Side-chain substitutions in a minibinder against a probable nicotinate-nucleotide adenylyltransferase

The target was a probable nicotinate-nucleotide adenylyltransferase from bacteria.

Target sequence: MLDELLKEDIKSLGIMGGTFDPIHNGHLVTAQAAAYQYDLDQVIFVPSANPPHKTEQKITNAEDRYIMVMLATMNNHKFNVSRIELEREGPSYTIDTVRVFKELLGEVDIYFITGADAILEIFTWKKAHQILKECKFIAATRPGYSLSKLKDGIYEKYRNQIFQLEIPGLAISSTDIRQRVQNKRPIKYQLPSAVEAYIKKRRLYLDT

Starting binder sequence: MSPDDKILLEAVKTIINKFVERVRKAGVYNAGVEAQRKQLLKDAERILPTNENLEEALAYLEREMRKLAQ

Predicted structure:
Amino acid sequence: MLDELLKEDIKSLGIMGGTFDPIHNGHLVTAQAAAYQYDLDQVIFVPSANPPHKTEQKITNAEDRYIMVMLATMNNHKFNVSRIELEREGPSYTIDTVRVFKELLGEVDIYFITGADAILEIFTWKKAHQILKECKFIAATRPGYSLSKLKDGIYEKYRNQIFQLEIPGLAISSTDIRQRVQNKRPIKYQLPSAVEAYIKKRRLYLDT
Amino acid sequence: MSPDDKILLEAVKTIINKFVERVRKAGVYNAGVEAQRKQLLKDAERILPTNENLEEALAYLEREMRKLAQ
């Protein structure tokens, strides 16, 4: 949808991937901090379509997850959301998403924004070495965590592509939010009010 | 209109205006885009408070917004 409109002169782009079931303030704080510290022109949120393997737990309809991201990011001029992984047939890999945005935007620095734990697992991603050559990574960490404690190997080889970002240690998770809704506990302030209103009106995460 | 409906309506109006701003920055803004912006805002006010299928209503509005980029 809006991907064609990103062709304005963008030199640096953050990609925030995730299931976003739902998106919450932990995601937004991370994206905002990344955009500020690394002077990103835009951060694009990219909801995932499906897990790459058989579904073990039911995830919320992709359209609902996309809408919640759109509602969560509407008030930030640097934030956008893309359907690119939702419209892709078959398994969806990060390298394919990065390459599409390079094709759309030309010469752009792409920073994939992820949690520090995901960086530790990056070597299991399809074509891990290739994606580390093609984009930079922003590894969001809680206070006191340091990537320099990682062993050598791929981290040492690609450390110039991996950038650390310290964010507040907010104990907010989509799993906890879903449990709170199921148990009729409050979720206010853990995500934007429009997302909360959407969850209520759509009756998401209820055991009915 | 419920408080949740008011919140969602204001959010959708914000999204429409944000999208129109993107169209304007891309250099494709014209009087037709402004007329469509006004129509989208009216459609949102009509559709969102009464539509049981909020997902479908927002998908419709997004499709109409995509036409602004053409």
């Amino acid at each position: 949808m809006l991907d064609e409109l990103l062709k304005e002169d963008i030199k640096s782009l953050g990609i925030m991937g995730g299931t976003f079931d739902p998106i919450h303030n932990g995601h937004l704080v991370t994206a905002q901090a990344a955009a500020y510290q690394y002077d990103l022109d835009q951060v694009i949120f990219v909801p995932s379509a499906n897990p790459p393997h058989k579904t073990e737990q039911k995830i919320t309809n992709a359209e609902d997850r996309y809408i919640m991201v759109m509602l969560a990011t509407m008030n930030n001029h640097k934030f956008n959301v893309s359907r690119i992984e939702l419209e892709r047939e078959g398994p969806s890999y990060t390298i394919d998403t990065v390459r599409v945005f390079k094709e759309l935007l030309g010469e752009v620095d792409i920073y994939f924004i992820t949690g520090a734990d995901a960086i530790l697992e990056i070597f299991t991603w399809k074509k891990a070495h290739q994606i580390l050559k093609e984009c930079k990574f922003i590894a969001a960490t809680r206070p006191g965590y340091s990537l320099s404690k990682l062993k050598d190997g791929i981290y040492e080889k690609y450390r110039n592509q991996i950038f650390q970002l310290e964010i507040p240690g907010l104990a907010i998770s989509s799993t906890d939010i879903r449990q709170r809704v199921q148990n009729k506990r409050p979720i206010k302030y853990q995500l934007p009010s429009a997302v909360e209103a959407y969850i209520k009106k759509r009756r998401l995460y209820l055991d009915t | 209109m419920s408080p949740d409906d008011k919140i969602l309506l204001e959010a959708v109006k914000t999204i429409i205006n944000k999208f129109v701003e993107r169209v304007r920055k891309a250099g494709v803004y014209n009087a037709g885009v402004e007329a469509q912006r006004k129509q989208l805002l009216k459609d949102a006010e009509r559709i969102l408070p009464t539509n049981e299928n909020l997902e479908e209503a927002l998908a419709y509005l997004e499709r109409e917004m995509r036409k602004l980029a053409q």

Every structure and every effect on binding described here was predicted by computation rather than measured.

The first candidate put arginine in place of Lys18 and methionine in place of Arg22, both in the binder's first helix. Predicted affinity was much higher, and this became the best design so far. Lys18 had hydrogen-bonded to the target backbone at Thr73, Asn76 and Phe79; Arg18 did so at Asn76, His77 and Phe79. Met22 kept the packing against target Leu5 but gave up Arg22's bond to His77. Arginine's several hydrogen-bond donors may suit this cluster of backbone carbonyls, although neither substitution could be credited separately.

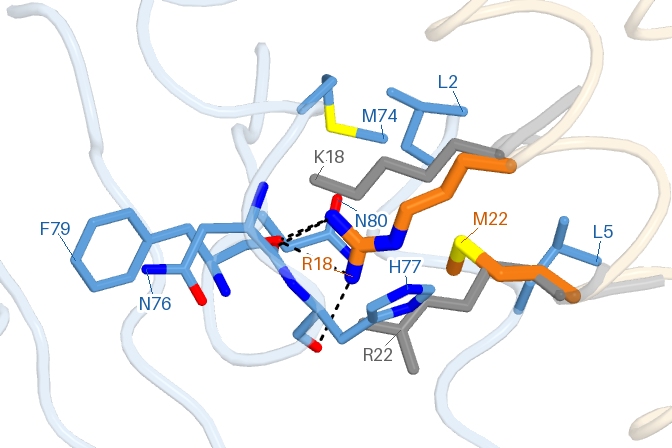
Arginine in place of Lys18 and methionine in place of Arg22, with old side chains gray, new ones orange and target residues, including Leu5, Asn76, His77 and Phe79, blue. The close-ups each come from a single predicted structure, whose polar contacts are dashed; the discussion ignores those that don't recur across predictions.

With glutamate in place of Arg18, predicted affinity was lower, so arginine stayed. The binder adopted a different pose, in which Glu18 bonded to target Asn75 and made none of the three backbone hydrogen bonds. A carboxylate cannot donate hydrogen bonds to carbonyls, which probably contributed.

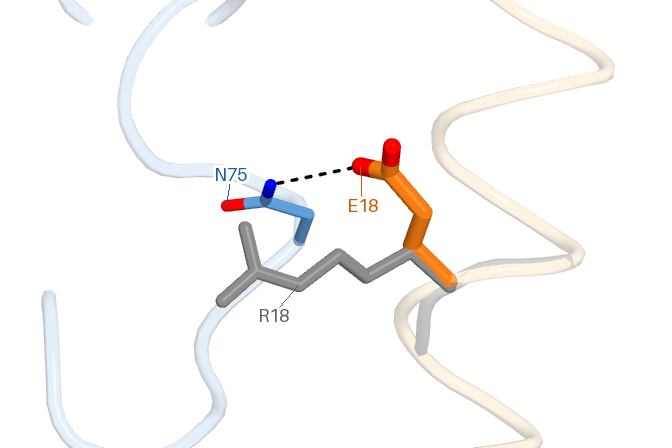
Glutamate in place of Arg18 near target Asn75, with the old binder laid onto the new pose.

Histidine in place of Glu55, in the third helix, left predicted affinity about the same and was not kept. Glu55 had formed a salt bridge with target Arg202 but also sat near the negative Asp64. His55 hydrogen-bonded to Arg202 instead, so the lost attraction and the relieved repulsion may have cancelled.

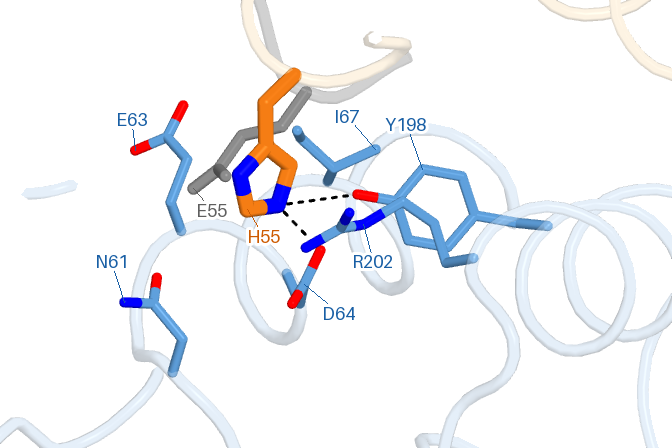
Histidine in place of Glu55 near target Glu63, Asp64 and Arg202.

The next candidate combined methionine in place of Leu8, in the first helix, with glutamine in place of Arg66, in the third. The pair was expected to hurt binding greatly and was dropped. Like leucine, Met8 packed against target Ala197 and Tyr198, but it exchanged Lys201 for Leu71, and binder Ile7 lost contact with Ala197. Position 66 touched target Met1 either way. Flexible methionine may have fitted less snugly than branched leucine, but the glutamine could also have been responsible.

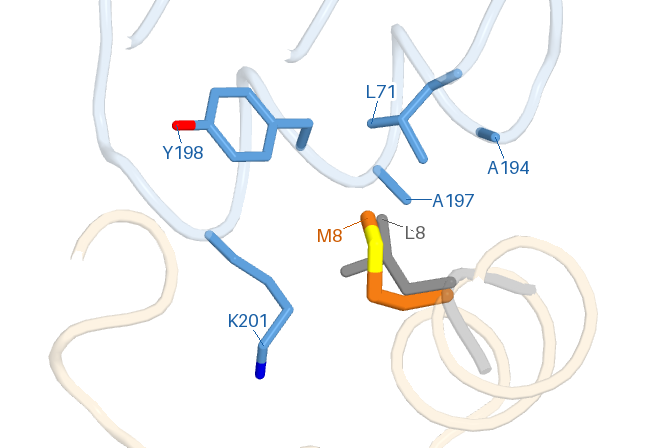
Methionine in place of Leu8 near target Leu71, Ala197, Tyr198 and Lys201.

Arginine in place of Ile7, in the first helix, lowered predicted affinity and was discarded. Isoleucine had lain against target Ser193, Ala194 and Ala197. Arginine retained only Ser193 and approached the positive Lys188, suggesting a cost from both lost packing and repulsion.

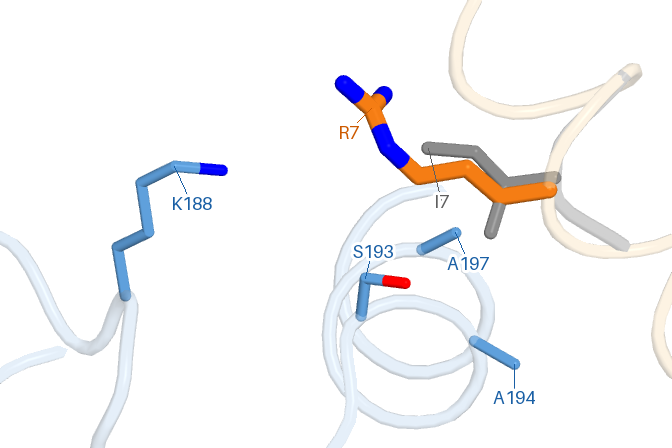
Arginine in place of Ile7 near target Lys188, Ser193, Ala194 and Ala197.

Further along that helix, histidine in place of Lys25 was expected to make little difference, and lysine remained. Lys25 had rested against target Glu8, whereas histidine found no lasting partner. That contact apparently contributed little.

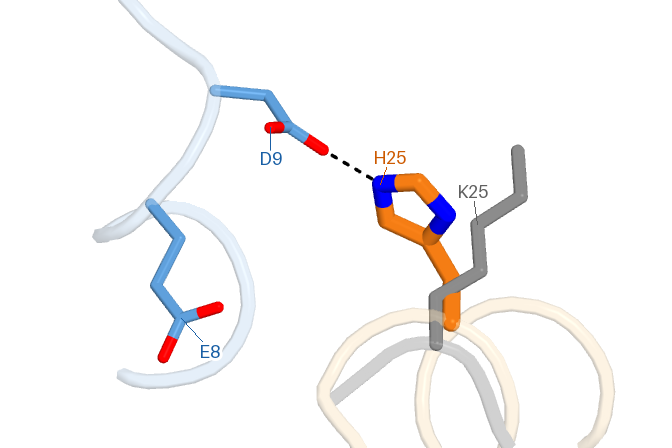
Histidine in place of Lys25 near target Glu8 and Asp9.

Serine in place of Asp43, in the second helix, was expected to help and was carried forward. Neither residue touched the target consistently, so direct contacts did not explain the gain. Elsewhere, binder Leu8 gained packing against target Ala194, and binder Arg66 formed a salt bridge with target Glu4. Binder Phe19 traded target Leu2 and Leu5 for Met74, while binder Met22 also left Leu5.

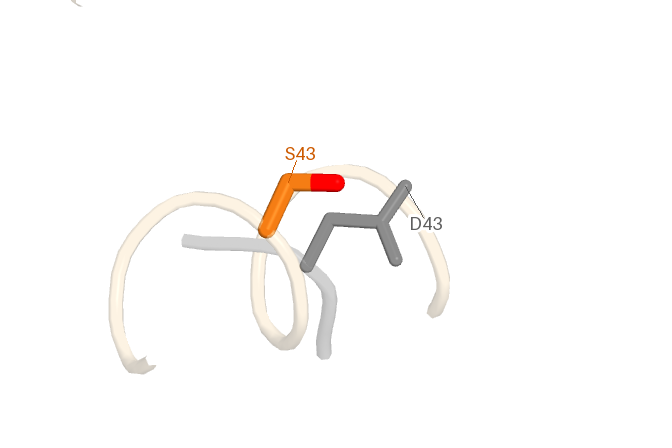
Serine in place of Asp43, with no target residue close enough to be drawn.

Leucine in place of Asn53, in the third helix, raised predicted affinity, making this candidate the best design so far. Position 53 had no stable contact before or after, but the pose shifted. Binder Ala11 and Thr14 gained packing against target Met74, and Arg18 added a bond to the target backbone at Thr73, while binder Asp5 lost its salt bridge to target Lys201. In this pose the first and second helices formed the interface, and the third no longer took part. Leucine presumably acted indirectly, perhaps through its greater tendency to form a helix.

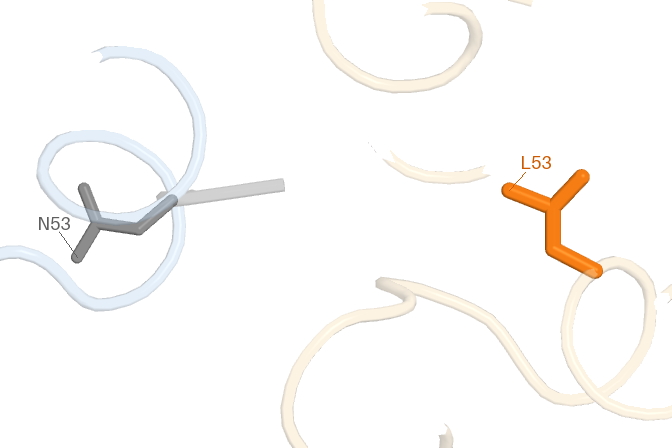
Leucine in place of Asn53, with the old binder laid onto the new pose and no target residue near enough to draw.

With tryptophan in place of Ala26, in the first helix, predicted affinity was essentially unchanged, and alanine was retained. The backbone of Ala26 had hydrogen-bonded to target Lys7, while Trp26 made no persistent contact. Neither that bond nor the extra bulk seemed to matter much.

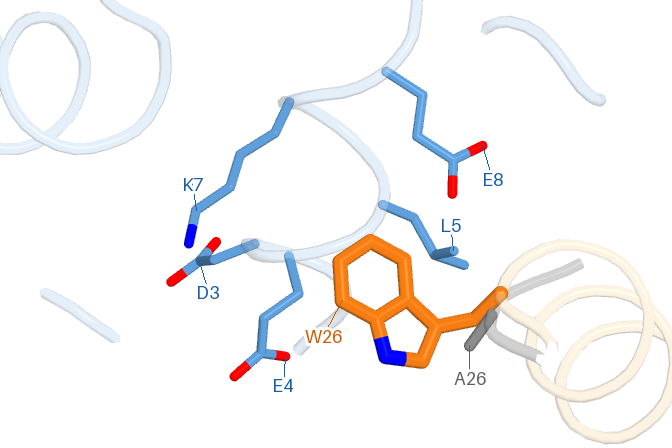
Tryptophan in place of Ala26 near target Glu4, Lys7 and Glu8.

Another candidate carried leucine in place of Ile15, in the first helix, and arginine in place of Gln39, in the second. Together they were expected neither to help nor to hurt, and were not adopted. Leu15 preserved the packing against target Met70 and Met74, as might be anticipated of a similar hydrophobic residue. Arg39 lost glutamine's contact with target Tyr66 and still touched Arg83, now with a like charge, yet the pair showed no net penalty.

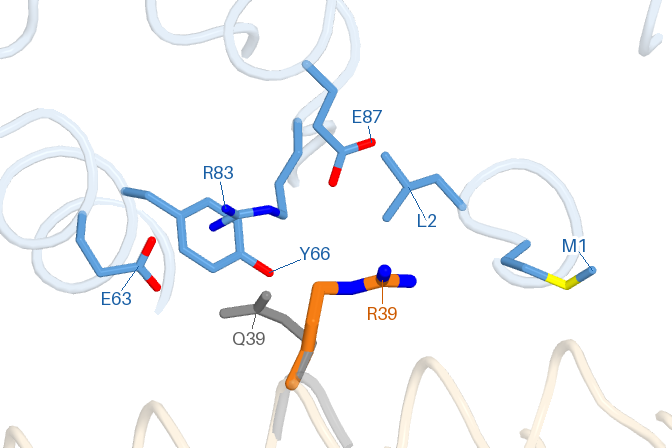
Arginine in place of Gln39 near target Glu63, Tyr66 and Arg83.

Glutamine in place of Met22 and aspartate in place of Leu53 gave a much lower predicted affinity, and both were rejected. As the pose shifted, position 22 exchanged packing against target Glu4 for a hydrogen bond to Asn80, and Asp53 only grazed target Arg202. Binder Arg18 lost its packing against target Met74, and binder Lys25 its salt bridge to target Glu8. Removing the previously helpful leucine was a plausible cause, but its effect could not be separated from that of Gln22.

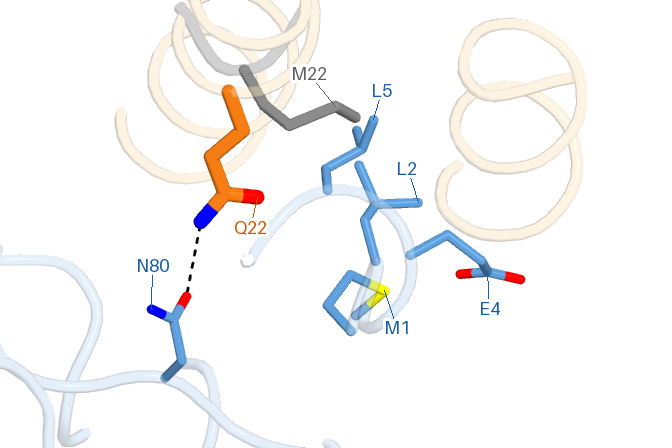
Glutamine in place of Met22 near target Glu4, Leu5 and Asn80.

Glutamine in place of Leu48, in the loop after the second helix, was expected to hurt, so leucine stayed. Leu48 had only brushed target Lys201, and glutamine made no regular contact, although binder Asp5 regained its salt bridge to Lys201. These contacts did not account for the loss; leucine may have supported the binder's own fold.

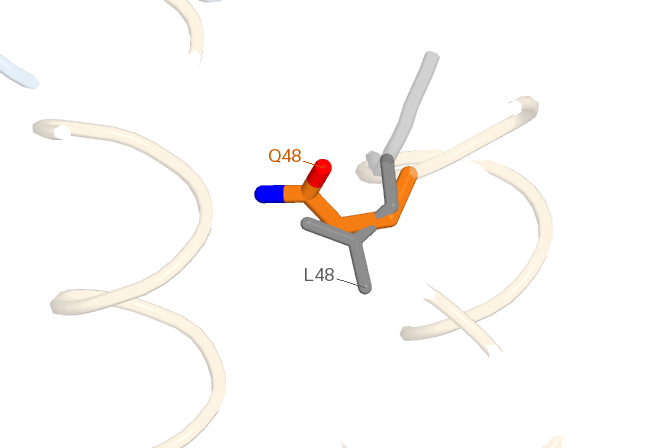
Glutamine in place of Leu48, with no target residue close enough to be drawn.

Leucine in place of Ile15 was then paired with phenylalanine in place of Leu61, in the third helix. Predicted affinity hardly moved, and the best design so far stood. Leu15 again covered target Met70 and Met74, and position 61 remained out of steady contact, which was consistent with a neutral result.

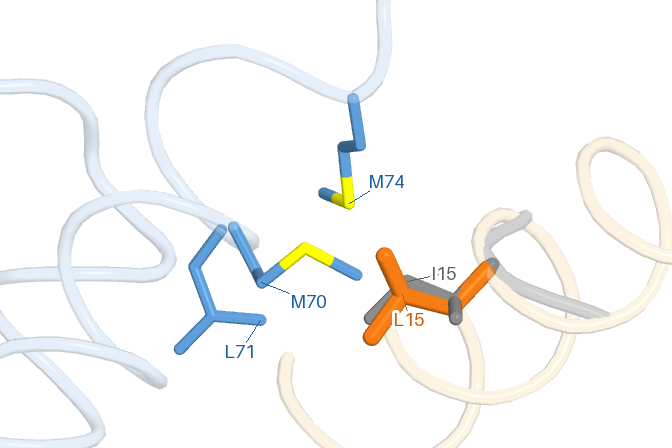
Leucine in place of Ile15 near target Met70, Leu71 and Met74.

Leucine in place of Lys25 was expected to be about neutral and was not taken up. In the current pose, lysine formed salt bridges with target Glu4 and Glu8 and a backbone hydrogen bond to Lys7. Leucine replaced these with packing against target Leu5. Either the packing compensated or the polar contacts were worth little.

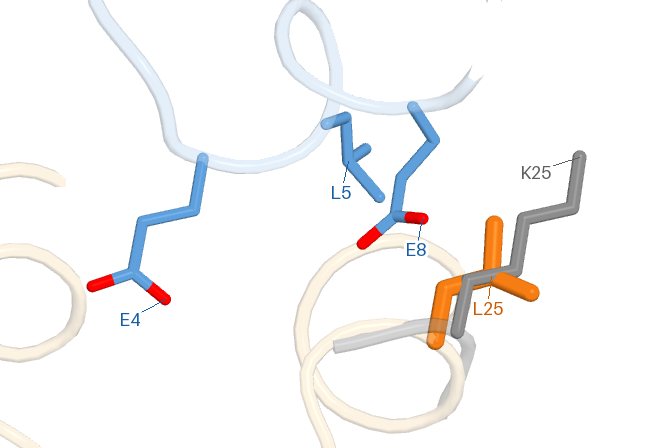
Leucine in place of Lys25 near target Glu4, Leu5 and Glu8.

Arginine in place of Lys25 gave about the same predicted affinity and was set aside. It kept the salt bridge to target Glu8 but lost the contacts with Glu4 and Lys7. Taken with histidine and leucine, this suggested a tolerant position, perhaps because water competes for exposed charges.

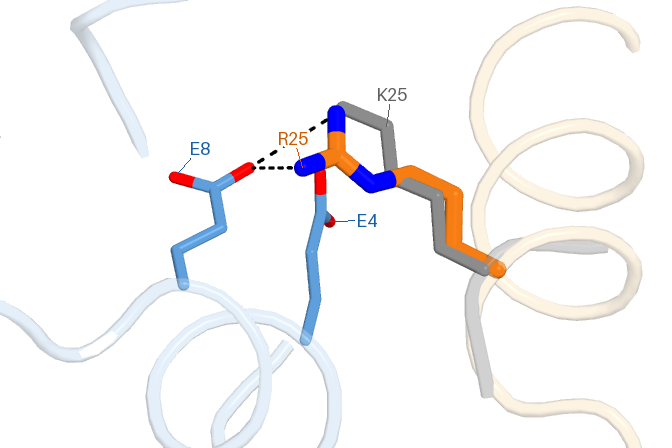
Arginine in place of Lys25 near target Glu4 and Glu8.

The best design overall carried arginine in place of Lys18, methionine in place of Arg22, serine in place of Asp43 and leucine in place of Asn53. Its predicted affinity was much higher than that of the starting design, and its interface was modelled with confidence.

Final binder sequence: MSPDDKILLEAVKTIINRFVEMVRKAGVYNAGVEAQRKQLLKSAERILPTNELLEEALAYLEREMRKLAQ

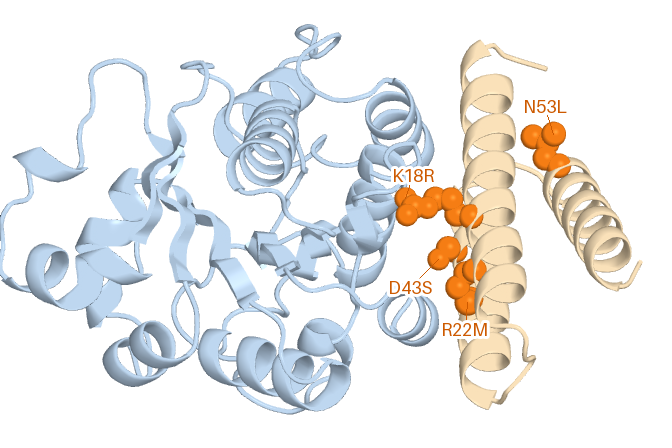
The whole final complex, with the target pale blue, the binder pale orange and the side chains that differ from the start shown as orange spheres.

Against this target, the predictions favored a largely nonpolar face on the binder's first helix. Ile7 covered target Ala194 and Ala197, and Leu8 met target Ala197, Tyr198 and Lys201. Binder Ala11, Thr14 and Ile15 gathered around target Met74, with leucine tolerated at position 15. Beside this face, the predictions favored arginine at position 18, donating hydrogen bonds to the target backbone between Thr73 and Phe79, in combination with methionine at 22.

On the second helix, the favored design had a small, neutral serine at 43, which in the final pose joined Ile47 against target Ile67, while binder Arg46 paired with target Asp64. Leucines at 48 and 53 were preferred despite little or no target contact, whereas positions 25 and 26 tolerated the substitutions tried. The predictions argued against a negative charge at 18, a positive charge at 7 and glutamine at 48, and most strongly against two combinations: Met8 with Gln66, and Gln22 with Asp53.